# Mutating a helical minibinder against Sigma-70 region 4

The starting design was an 80-residue, three-helix minibinder set against Sigma-70, region 4 type 2, from Tetrasphaera.

Target: MLIVVPEGGLVDAAEFDHWYAAAYPRLVAQLTALVGDRAEAQDCVQEAFVRAWDRKPTLESVGEQDAWIRTTAYRLAVSRWRRLRRGRELTAQGLRAPRDPLADSETRLDLLDVLQRLPLDQRRVIVLHYFADRSVAQIAAEIGVPEGTVKSRLHRARAGLAGVSEGSLR

Starting binder: PSYEELMDLLSETSEAAREFIEEYRPSKETAFAIYRQVRPAREAFIAAVLYGTISKEEALRAIREAYEAVVEIIEEAKRR

Binder helix 1 lay along the target's H129, Y130, D133 and R158, while helix 2 covered a largely hydrophobic surface including L111 and F131. All structures and outcomes here were computed, not measured. Each mutant was made from the best design so far, the baseline. Mutated positions always belong to the binder.

## F32->I/L50->A

F32 had no steady target contact, while L50 packed against the target's A29, T32, A33 and L112. The pair likely made a far looser binder than the baseline. I32 stayed clear and A50 only grazed the target, suggesting that alanine left leucine's patch unfilled.

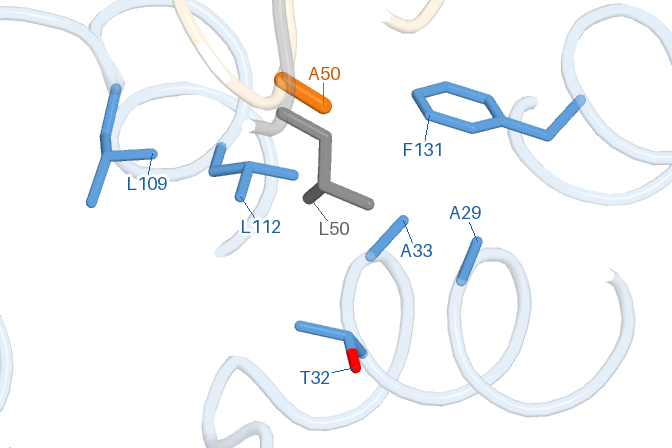
L50->A near target A29, T32, A33 and L112, with the old side chain gray, the new orange and target residues blue. Here and below, any dashes link polar atoms that lie close in one sampled model; the text counts only contacts that most of the models share.

## D8->E/A48->P

D8 formed a salt bridge with target R158, and A48 brushed target R108. Calculations indicated that these mutations strongly disfavored complex formation, leaving no reliable binding geometry. Glutamate kept the charge, so proline disrupting helix 2 was the likelier cause.

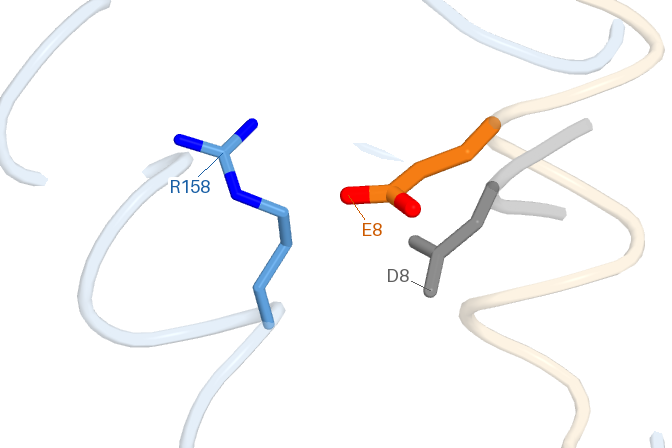
D8->E beside target R158.

## F45->W/R80->Q

F45 rested on the target's L111, Y130 and F131, while R80 made no lasting contact. This mutant's predicted binding was superior, and it became the baseline. W45 kept those partners and hydrogen-bonded to the Y130 backbone, and binder R42 gained packing on Y130 and F131. The larger ring and its NH donor plausibly helped, though Q80, still out of contact, was not tested alone.

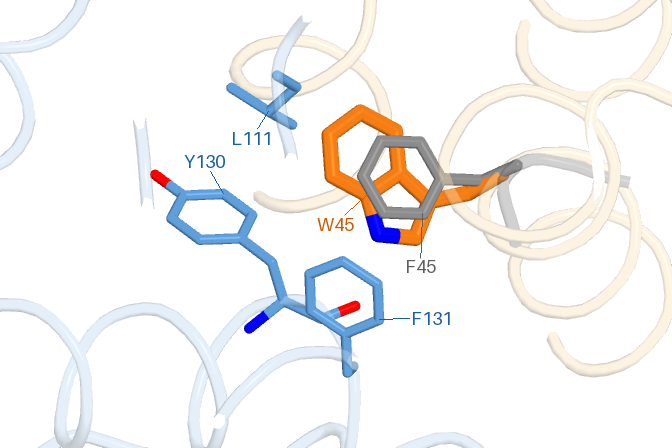
F45->W among target L111, Y130 and F131.

## Y3->F/W45->F

Y3 touched target L111, and W45 held the contacts just described. Against the baseline, this binder showed a predicted loss of affinity. F3 reached target V114 and L161 as well, but F45 kept only F131, and binder R42 lost its added packing. This supported a role for tryptophan, although Y3->F may have contributed.

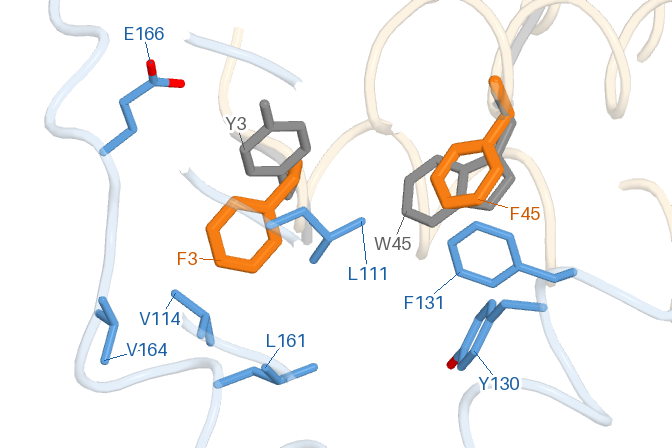
Y3->F/W45->F near target L111, V114, Y130, F131 and L161.

## M7->F/Y51->F

M7 nestled against the target's Y130, R158 and L161, while Y51 skimmed target A29. Incorporating both mutations was predicted to reduce affinity sharply, and the binder could not be placed reliably. A rigid ring may not have fitted where flexible methionine did.

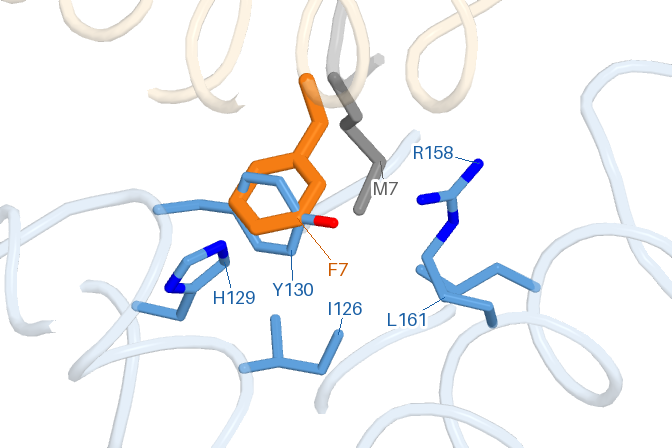
M7->F, overlaid on the earlier pose, near target Y130, R158 and L161.

## M7->V/Q80->R

M7 occupied that same site, and Q80 had no stable partner. The pair likely loosened binding greatly, with no convincing complex emerging. Since R80 merely restored the starting residue, suspicion fell on valine, which is short, branched and poorly suited to helices.

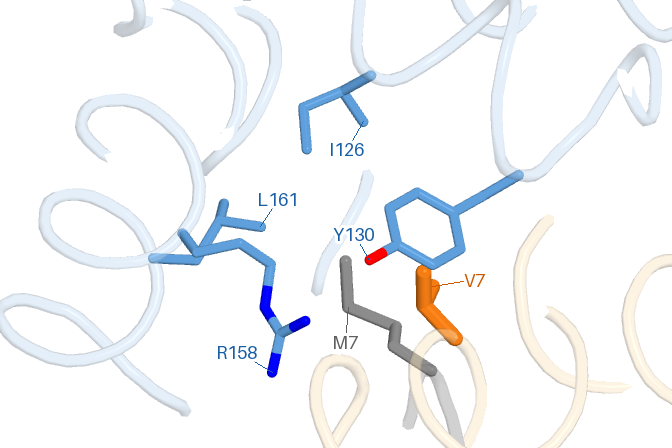
M7->V, overlaid on the earlier pose, near target Y130, R158 and L161.

## E4->S/M7->F/D8->Q

E4 touched target A162, M7 sat by target Y130, and D8 paired with target R158. Calculations indicated that the trio heavily disfavored the complex, whose arrangement became uncertain. Replacing methionine and removing two negative charges near an arginine could each have hurt.

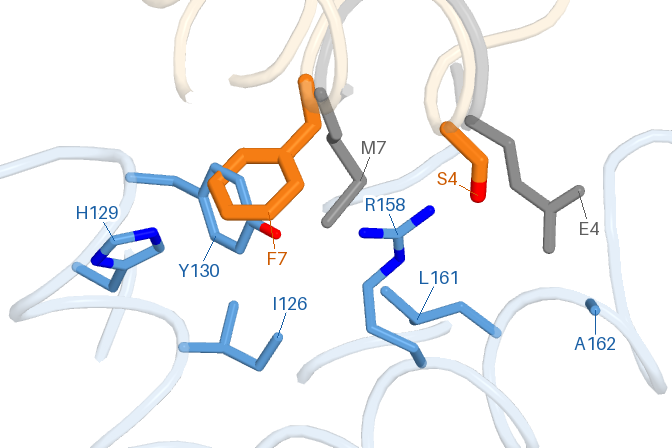
M7->F and E4->S, overlaid on the earlier pose, near target Y130, R158 and A162.

## S11->T/R18->W/I46->R

S11 hydrogen-bonded to target H129, R18 paired with target D133 and touched S135, and I46 grazed target A29 and F131. Modelled binding was far inferior, with no trustworthy placement. Tryptophan could not supply the salt bridge, and R46 may have brought charge into nonpolar surroundings.

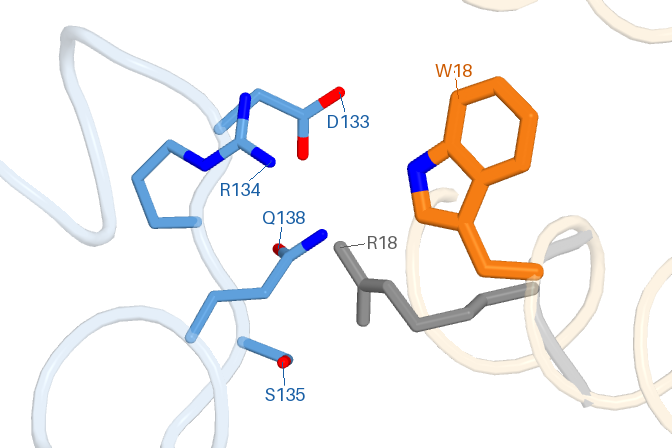
R18->W, overlaid on the earlier pose, near target D133, R134 and S135.

## Q37->L/W45->Y

Q37 made no steady contact, whereas W45 packed on target L111, Y130 and F131 and bonded to the Y130 backbone. The mutant showed a large predicted loss of affinity and no dependable binding mode. Phenylalanine had been tolerated at 45, so tyrosine's hydroxyl may have fitted poorly, or L37 may have disturbed the binder.

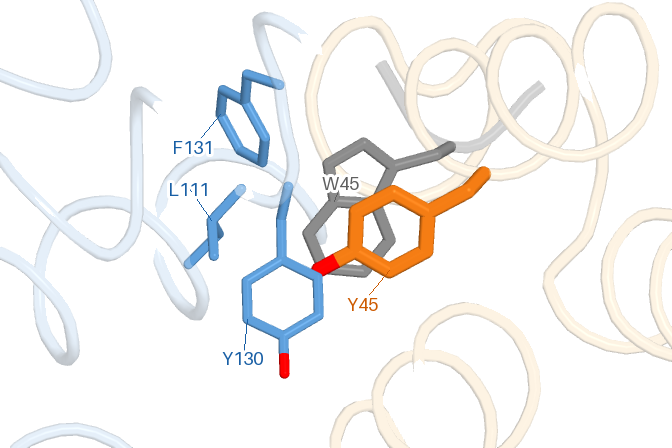
W45->Y beside target L111, Y130 and F131.

## E5->G/E19->R/A48->L

None of these residues touched the target consistently. Incorporating the three mutations was predicted to boost affinity, and the mutant became the baseline. The new residues also stayed clear, but binder E4 gained a salt bridge to target R158. Any effect was presumably indirect, and the contacts did not single out a mutation.

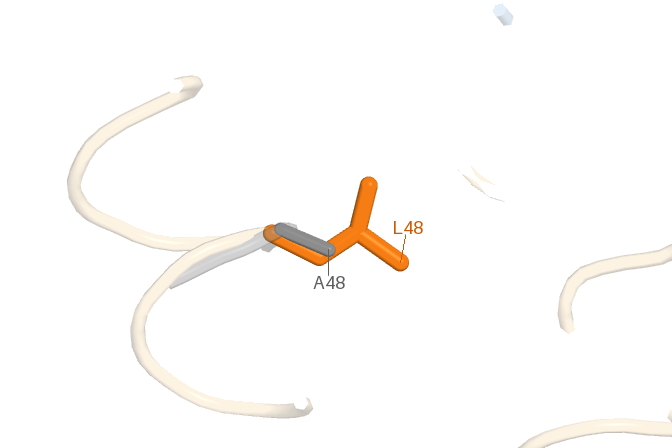
A48->L, with no target residue near enough to draw.

## E4->L/Y35->E

E4 now paired with target R158, while Y35 had no regular partner. These mutations likely made a tighter binder and were carried forward. L4 packed on target A162, E35 made no contact, and binder M7 lost touch with R158. Nonpolar packing may have outweighed the lost salt bridge, though E35 could have helped indirectly.

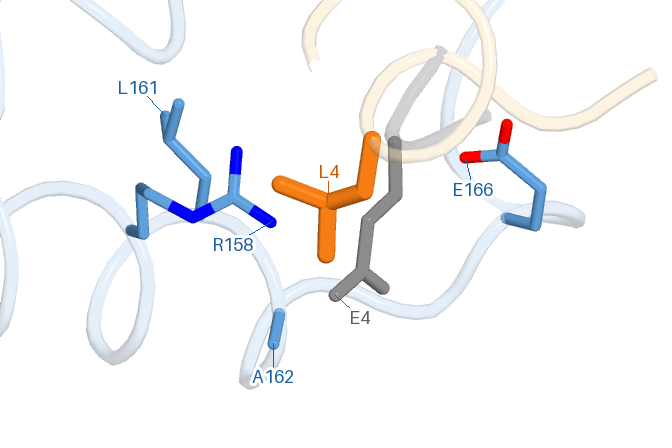
E4->L near target R158, L161 and A162.

## Y3->F/L50->S

Y3 now packed on target L111 and L169 and hydrogen-bonded to the R170 backbone. L50 covered target A29, T32, A33, L112 and F131. Calculations indicated that the pair disfavored complex formation. F3 kept its packing without the hydrogen bond, S50 made only glancing contact, and a salt bridge between binder K56 and target E166 disappeared. Like alanine, serine was probably too small at 50.

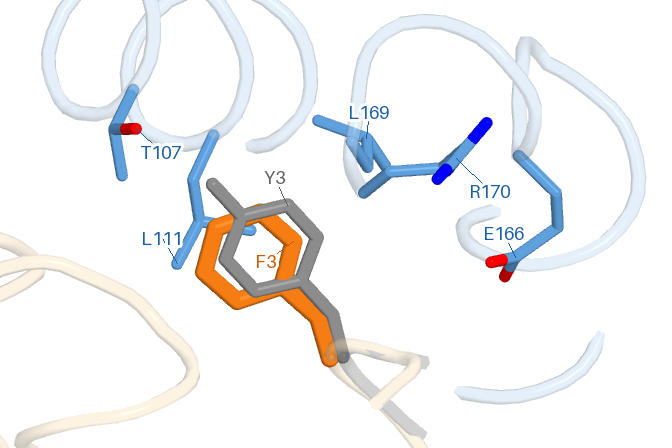
Y3->F near target L111, L169 and R170.

## P1->A/S11->Y/R18->K

P1 brushed target E166, S11 bonded to target H129, and R18 paired with target D133. Predicted binding was far inferior to the baseline's. A1 made no contact, and Y11 packed on target H129 and Y130 without the hydrogen bond. K18 lost its salt bridge and approached the target's like-charged R134, so positive charge alone seemed insufficient there.

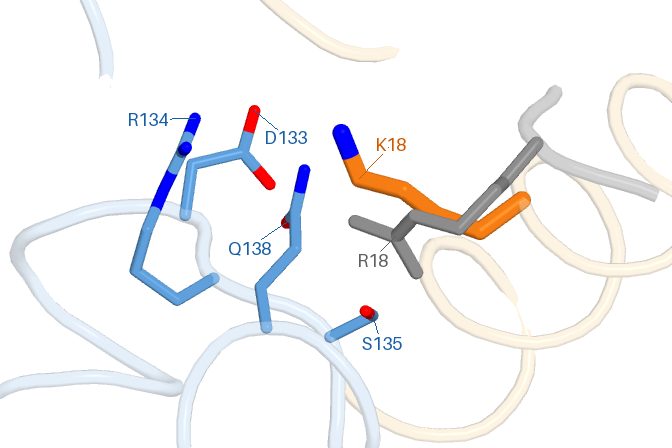
R18->K near target D133, R134 and S135.

## Y3->F/L48->A/I73->L

Y3 engaged target L111, L169 and R170, while L48 and I73 had no steady target contact. This binder showed a steep predicted loss of affinity. None of the new residues held onto the target, and binder M7, R18 and R42 each lost some packing, though S11 and I46 gained some. Because F3 had packed in earlier mutants, the changes at 48 and 73 may have shifted the helices.

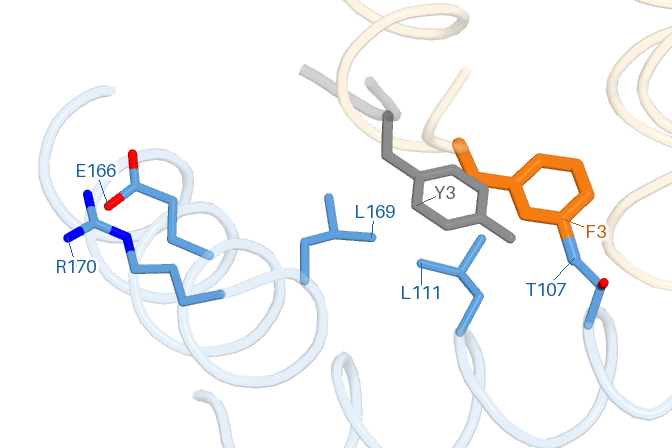
Y3->F near target L111, L169 and R170.

## L4->F/M7->Q

L4 lay on target A162, and M7 on target I126, Y130 and L161. Incorporating the pair was predicted to cut affinity greatly, and no credible pose remained. Glutamine has roughly methionine's length but is polar, which probably suited this site poorly. The bulkier F4 may also have interfered.

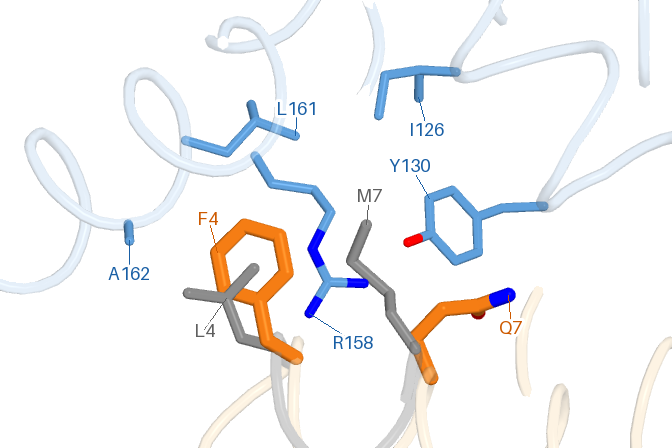
L4->F/M7->Q near target I126, Y130, L161 and A162.

## What the target wants

The best design carried E4->L/E5->G/E19->R/Y35->E/F45->W/A48->L/R80->Q. Its predicted binding was far better than the start's, with a confidently modelled interface.

Final binder: PSYLGLMDLLSETSEAARRFIEEYRPSKETAFAIERQVRPAREAWIALVLYGTISKEEALRAIREAYEAVVEIIEEAKRQ

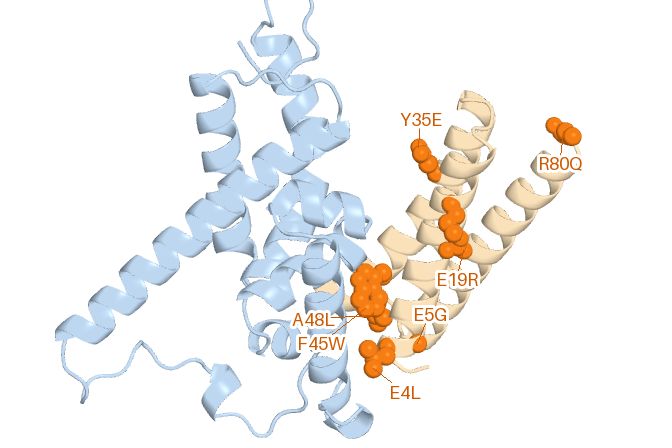
The final complex, with the target pale blue, the binder pale orange and side chains that differ from the start as orange spheres.

The predictions favored a hydrophobic center, with binder W45 and V49 on target L111 and F131, and a leucine-sized side chain at 50 covering target A29, T32, A33 and L112. Helix 1 added Y3 on target L111 and L169, L4 on A162, and flexible, nonpolar M7 against I126, Y130 and L161.

Around that center, the favored design kept specific polar pairs. Binder D8 met target R158, S11 met H129, K56 met E166, and S14, R18 and R42 converged on D133.

Mutations were always tested in combination, so individual preferences remained inferences. The predictions argued against replacing M7 or R18, shrinking L50, removing the Y3 hydroxyl, putting a smaller ring at 45, or placing proline within helix 2.